# Side-chain replacements in a minibinder against a DUF3783 protein

The site on this target, a DUF3783 domain-containing protein from Lachnospiraceae, posed a problem of mixed chemistry. Hydrophobic side chains from its strands and helices lay among glutamates, basic residues and polar loops. Covering such a surface means shielding nonpolar groups from water while leaving charged and polar groups with suitable partners.

Target sequence: MSKNDGEIVLLFGFEEQQLKAVQMVLYLQQITGRCVAKQAYGMPLKLLAAKEEPLCLAPSDMRELDGQMIVFAGLSGEKLERTLALLRANPACGKIPYKAVLTQTNQEWNAYALLDELKREHAAMHGRTGD

Starting minibinder, 68 residues: SKRRRHKDLEIWHTDDGYVVVIVRGMKLRLKSDPETDRLVERAVSAYENGKISSQMALERLLKILAHQ

The two are predicted to dock like this:
Amino acid sequence: MSKNDGEIVLLFGFEEQQLKAVQMVLYLQQITGRCVAKQAYGMPLKLLAAKEEPLCLAPSDMRELDGQMIVFAGLSGEKLERTLALLRANPACGKIPYKAVLTQTNQEWNAYALLDELKREHAAMHGRTGD
Amino acid sequence: SKRRRHKDLEIWHTDDGYVVVIVRGMKLRLKSDPETDRLVERAVSAYENGKISSQMALERLLKILAHQ
Repeated sequence: MSKNDGEIVLLFGFEEQQLKAVQMVLYLQQITGRCVAKQAYGMPLKLLAAKEEPLCLAPSDMRELDGQMIVFAGLSGEKLERTLALLRANPACGKIPYKAVLTQTNQEWNAYALLDELKREHAAMHGRTGD
Repeated sequence: SKRRRHKDLEIWHTDDGYVVVIVRGMKLRLKSDPETDRLVERAVSAYENGKISSQMALERLLKILAHQ
């Protein structure tokens, strides 16, 4: 049985300075931060969040993601709340509008599908400003 | 504070401004404000009325927490 609980955060499309700040928050919370390479955007999220990071990537069309995204896996509710508060409190972490928790519903999705869903949700939550 | 329970779900407000939900053995503490309270109530009521599973209620609550 694993001794580590698989507390993993997936990071998609972060720029270097923002990434460093986010990774520092995760490190201090003893959470593994994983930058997901674009070759892996087509992989099921559950494989990206596996305790042992995958060495063999599924085929992908190598498309960019149109946005940055953070996915929290394996955190308790308390640790999730604390981590979100720390990210929000640190200006160097910036705004991260697309956040998700890995769930039974989305764990089989890839990054493209998840980001599309988060964009629909974000637009619905804030989207009364347009036509 | 008033504590409400339905099957494996409990929900209450704290004196220091949070709404707390326990469901599927996970305790979630969300900062209480009018929009959060409305979204939480929608998810909890849907579960209580049998319209969604406890897993789906948990997922909706996690989504609300993640967007605070």

All structures and binding outcomes described here were computed, not measured. Each trial made one replacement in the parent sequence, meaning the best binder up to that point, and was judged against it.

## Trial 1: L28R

L28, in strand 4 of the binder, only grazed target G77 before its replacement by arginine. The predicted effect was strongly negative, and the parent sequence was kept. The variant could not be placed on the target with confidence. So slight a contact did not explain the loss, although leucine may have supported the binder's own fold.

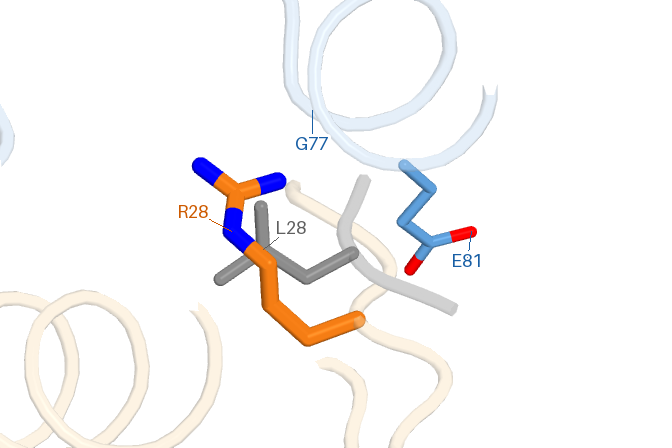
L28R near target G77 and E81, with the old side chain in gray, the new one in orange and target residues in blue. Each close-up shows one of several predicted models, with close polar atoms joined by dashes; some don't hold up in repeat predictions, and the text doesn't count them.

## Trial 2: L62E

Glutamate replaced L62, which lay in binder helix 2 and packed against target V101. This was expected to reduce affinity greatly and was not carried forward. No reliable bound arrangement emerged. A likely reason was the cost of stripping water from a carboxylate to set it against a nonpolar valine.

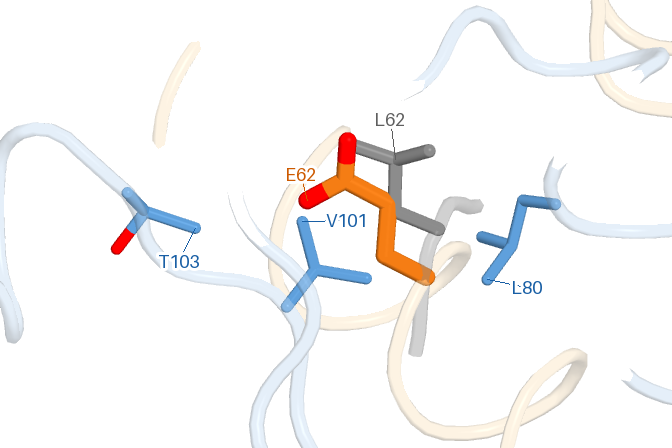
L62E with target L80, V101 and T103.

## Trial 3: K27A

K27 in binder strand 4, in marginal contact with target G77 and E78, was shortened to alanine. The variant was far inferior by the score, so lysine stayed. Its position on the target was uncertain. Lysine may have offered a longer-range attraction to E78, but its sparse contacts left the cause open.

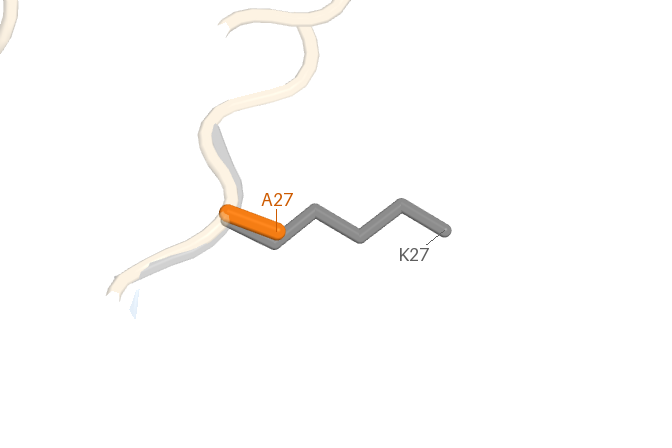
K27A laid onto the earlier design's pose, with no target residue close enough to be drawn.

## Trial 4: E59I

In binder helix 2, E59 rested against target T103 and hydrogen-bonded to both the side chain and backbone of T105. Replacing it with isoleucine had a large negative predicted effect, and the parent sequence stood. No convincing complex was obtained. An isoleucine side chain cannot form hydrogen bonds, which probably left this polar target loop without a partner.

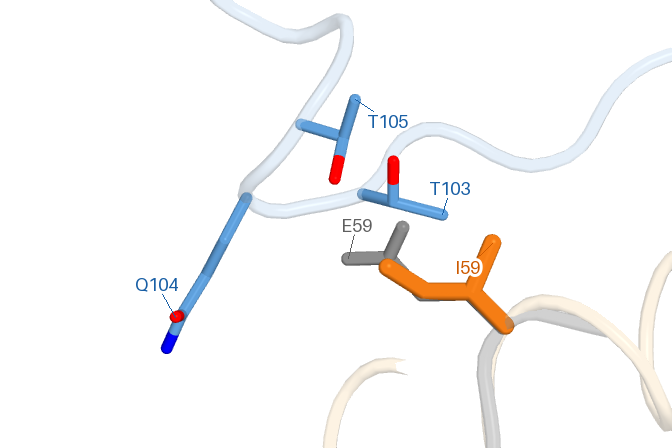
E59I laid onto the earlier design's pose, beside target T103, Q104 and T105.

## Trial 5: M56H

Histidine took the place of M56, a binder helix 2 residue that brushed target T105. The replacement was expected to reduce affinity and was set aside. The binding mode became uncertain, leaving no new contacts to interpret. A rigid ring may have been harder to accommodate than flexible methionine.

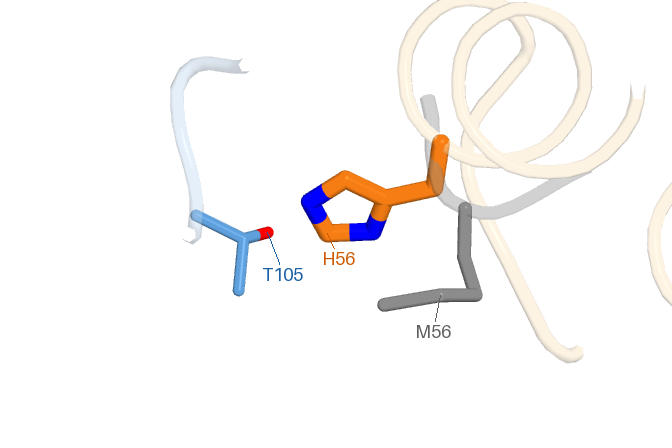
M56H beside target T105.

## Trial 6: L65M

L65, near the end of binder helix 2, packed against target L80 and E81 and was changed to methionine. The predicted effect was strongly positive, and L65M entered the parent sequence. M65 met the same target residues, so new partners did not account for the gain. Its longer, unbranched side chain may have fitted the target helix more comfortably while remaining hydrophobic.

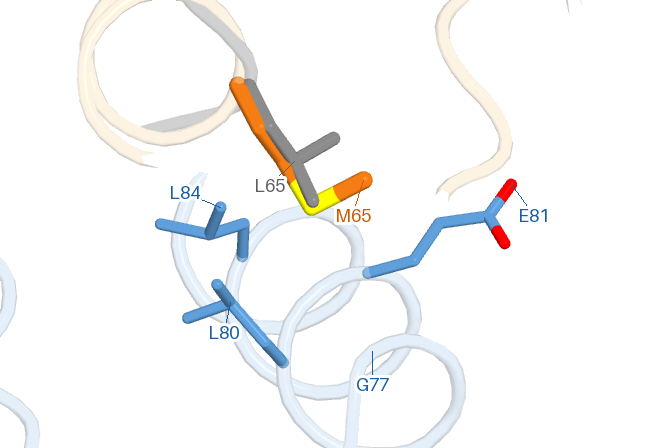
L65M with target G77, L80, E81 and L84.

## Trial 7: M56R

In the parent sequence now carrying M65, binder M56 still lay at the edge of target T105 and was replaced by arginine. By the score, this variant was much inferior, and it was dropped. R56 made the same faint contact, which did not explain the result. Added bulk or positive charge may have been unfavorable beside this loop.

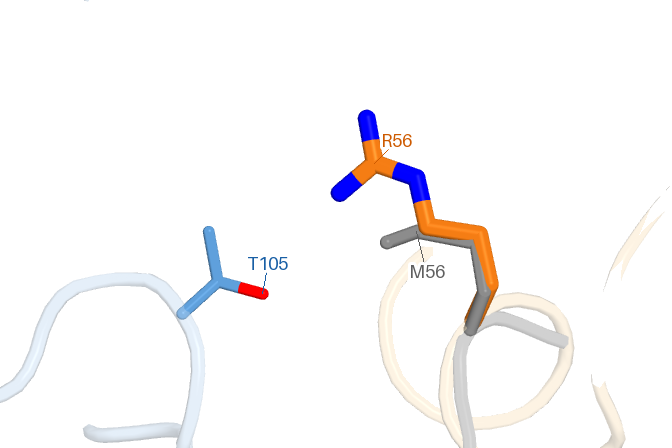
M56R beside target T105.

## Trial 8: K63R

K63 in binder helix 2 packed against target E121 and formed a salt bridge with it. Arginine in its place was expected to reduce affinity sharply, so lysine was retained.

R63 kept the E121 interactions, packed against target H122 and M125, and hydrogen-bonded to the backbone of L118. However, the binder shifted: its Q55 left target Q104, and its E59 lost hydrogen bonds to the backbone of Q104 and T105. The local gains apparently came at the expense of more valuable contacts with the polar loop, even though the charge was conserved.

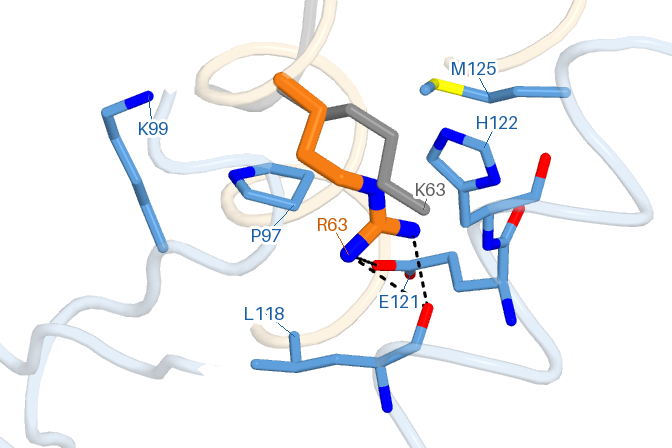
K63R with the old binder laid onto the new pose, among target P97, K99, L118, E121, H122 and M125.

## Trial 9: A66L

A66 in binder helix 2, which lay against target K99, was enlarged to leucine. The variant was superior by the score, and A66L joined L65M in the parent sequence.

L66 reached target F72, L84, A100 and V101 as well as K99, and the backbones of binder M65 and L66 gained hydrogen bonds to target R88. Binder E59 acquired a hydrogen bond to target T103 while losing the one to the Q104 backbone. Leucine probably filled a largely hydrophobic space that alanine was too short to occupy.

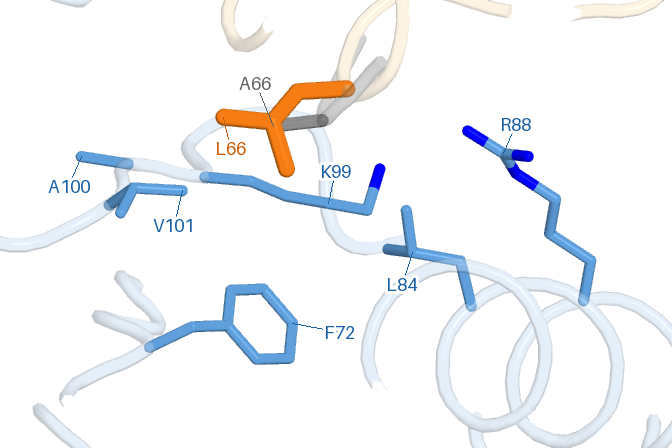
A66L with target F72, L84, R88, K99, A100 and V101.

## Trial 10: M26I

M26 in binder strand 4 packed against target S76 and G77 and was exchanged for isoleucine. The predicted effect was negative and large, leaving the parent sequence unchanged. I26 retained only a glancing contact with G77. The shorter, β-branched side chain probably could not follow methionine's path along the target surface.

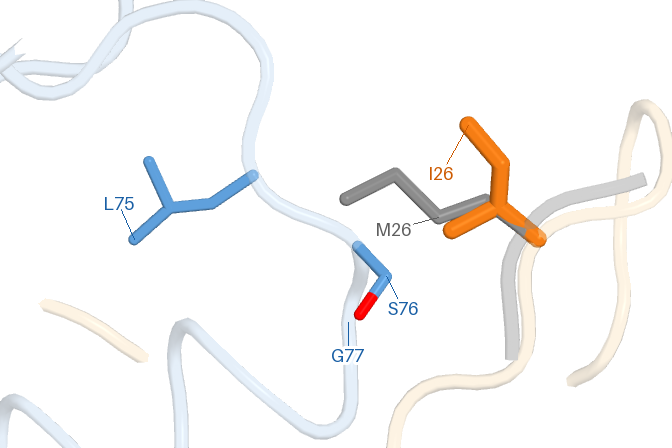
M26I with target L75, S76 and G77.

## Trial 11: E59T

Threonine replaced binder E59, which by now hydrogen-bonded to target T103 and T105, including the T105 backbone. This was expected to reduce affinity substantially and was not adopted.

T59 scarcely reached T103, and those hydrogen bonds were gone. Binder L66 gained packing against target L80 but lost its backbone hydrogen bond to R88, and binder Q55 parted from target Q104. Together with E59I, this suggested that polarity alone was insufficient and that glutamate's reach and carboxylate mattered.

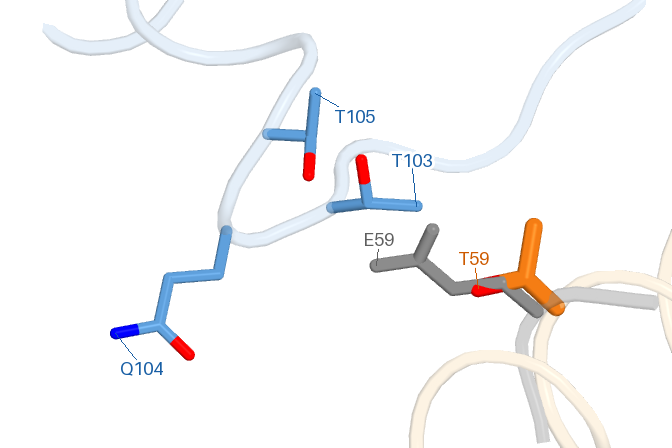
E59T with target T103, Q104 and T105.

## Trial 12: M56S

Binder M56, with its light touch on target T105, was changed to serine. The predicted effect was about neutral, and methionine was kept. S56 had no persistent target contact. Methionine therefore seemed to contribute little, and the losses with histidine and arginine more likely came from what those side chains introduced.

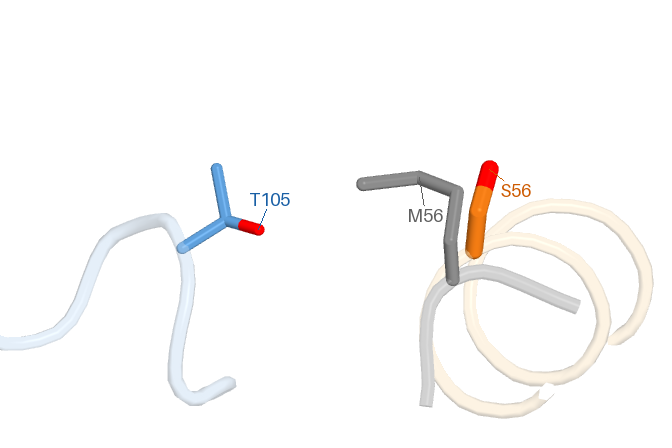
M56S beside target T105.

## Trial 13: Q68W

Q68, in the loop at the binder's C terminus, skimmed target R88 and was replaced by tryptophan. The result was inferior by the score and was discarded. W68 engaged R88 no more closely, although binder L66 gained a backbone hydrogen bond to target K99. These contacts did not explain the decline; possibly the large ring found no surface to settle against.

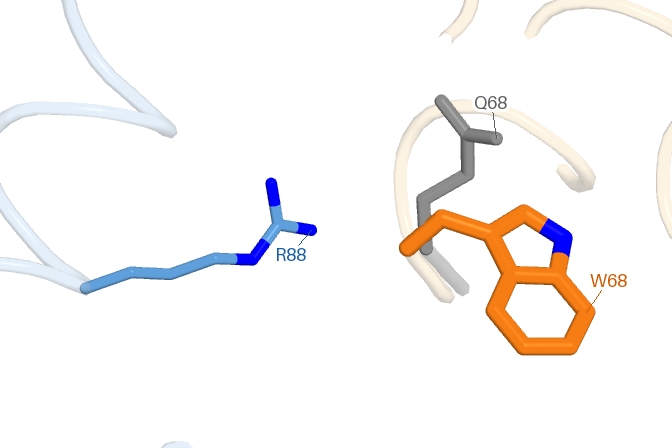
Q68W beside target R88.

## Trial 14: M26F

Phenylalanine was tried in place of M26, the binder strand residue lying against target S76 and G77. The predicted effect was negative, so methionine remained. F26 made only tenuous contact with target L75 and G77. As with isoleucine, hydrophobicity did not preserve the packing, which suggested a need for a slender, flexible chain.

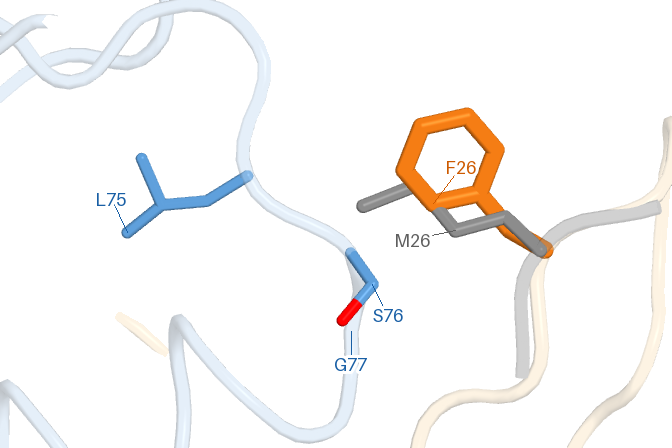
M26F with target L75, S76 and G77.

## Trial 15: E35D

E35 in binder helix 1 had no lasting contact with the target and was shortened to aspartate. Affinity was expected to stay much the same, and the parent sequence was retained. D35 also stayed clear of the target, presumably making the length of the acidic side chain unimportant.

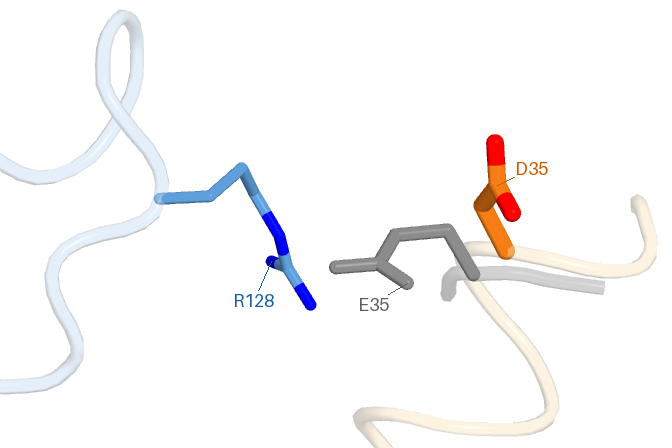
E35D near target R128.

## Trial 16: E35Y

The same unengaged binder residue, E35, was replaced by tyrosine. The variant was comparable by the score and was not taken forward. Y35 just reached target M125, probably too lightly for the ring to bury useful surface.

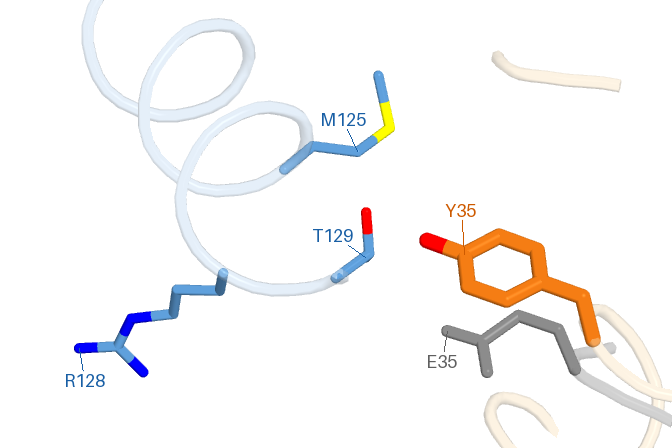
E35Y near target M125, R128 and T129.

## Trial 17: H67N

H67, at the end of binder helix 2, packed against target M125 and was changed to asparagine. The predicted effect was essentially neutral, and histidine stayed. N67 preserved the M125 contact, which suggested that this packing did not require an imidazole ring.

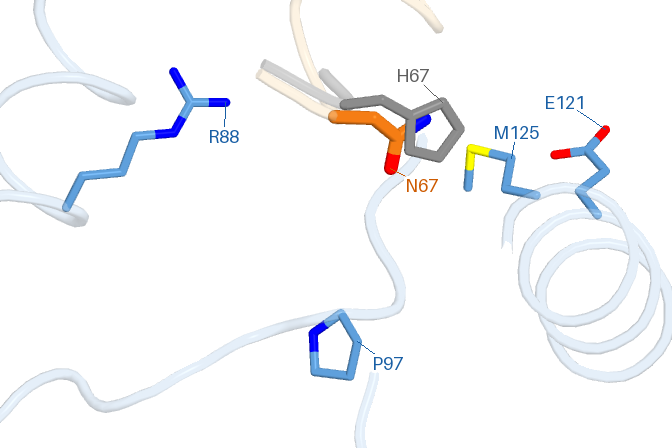
H67N with target R88, P97, E121 and M125.

## Trial 18: E35R

Arginine reversed the charge of binder E35, which lacked a steady target partner. Little change in affinity was expected, and the parent sequence stood. R35 brushed target M125, while binder M65 lost its backbone hydrogen bond to target R88. Neither the charge at position 35 nor that particular bond appeared decisive.

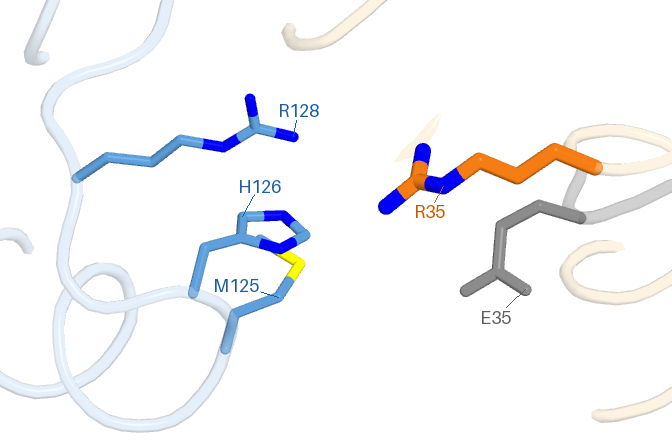
E35R near target M125, H126 and R128.

## The resulting design

The best design carried L65M and A66L. It was far superior to the starting minibinder by the score, and its interface was predicted with confidence.

Final sequence: SKRRRHKDLEIWHTDDGYVVVIVRGMKLRLKSDPETDRLVERAVSAYENGKISSQMALERLLKIMLHQ

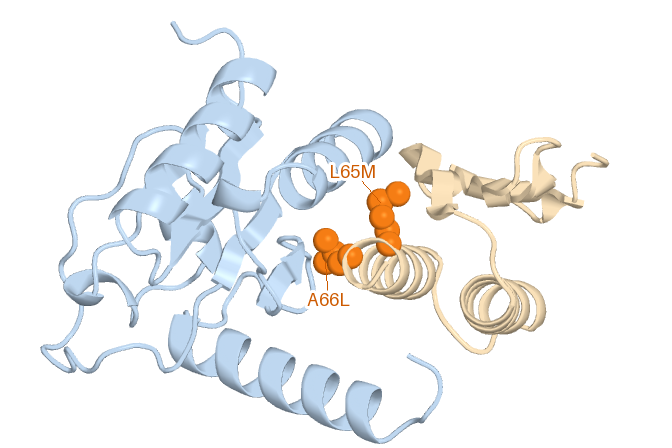
The whole final complex, with the target in pale blue, the binder in pale orange and the side chains changed by L65M and A66L as orange spheres.

## What the predictions favored

The predictions favored a hydrophobic face on binder helix 2: L62 against target V101, a flexible methionine at 65 against L80, E81 and L84, and leucine rather than alanine at 66, reaching F72, L84 and the K99 to V101 strand. The binder backbone there hydrogen-bonded to target R88.

Around that face, they favored glutamate at binder position 59 for hydrogen bonds to target T103 and T105, and lysine at 63 for the salt bridge to E121. On strand 4, methionine at 26 best suited target S76 and G77, and K27 and L28 were worth keeping despite their slight contacts. Binder R29 formed a salt bridge with target E81, and binder Q55 packed against Q104, but neither was varied.

Binder position 35 tolerated acidic, aromatic and basic side chains, 56 accepted serine, and 67 accepted asparagine. The replacements to avoid, according to the predictions, were a negative charge at 62, short β-branched residues at 59, isoleucine or phenylalanine at 26, alanine at 27, histidine at 56, tryptophan at 68, and arginine at 28, 56 or 63.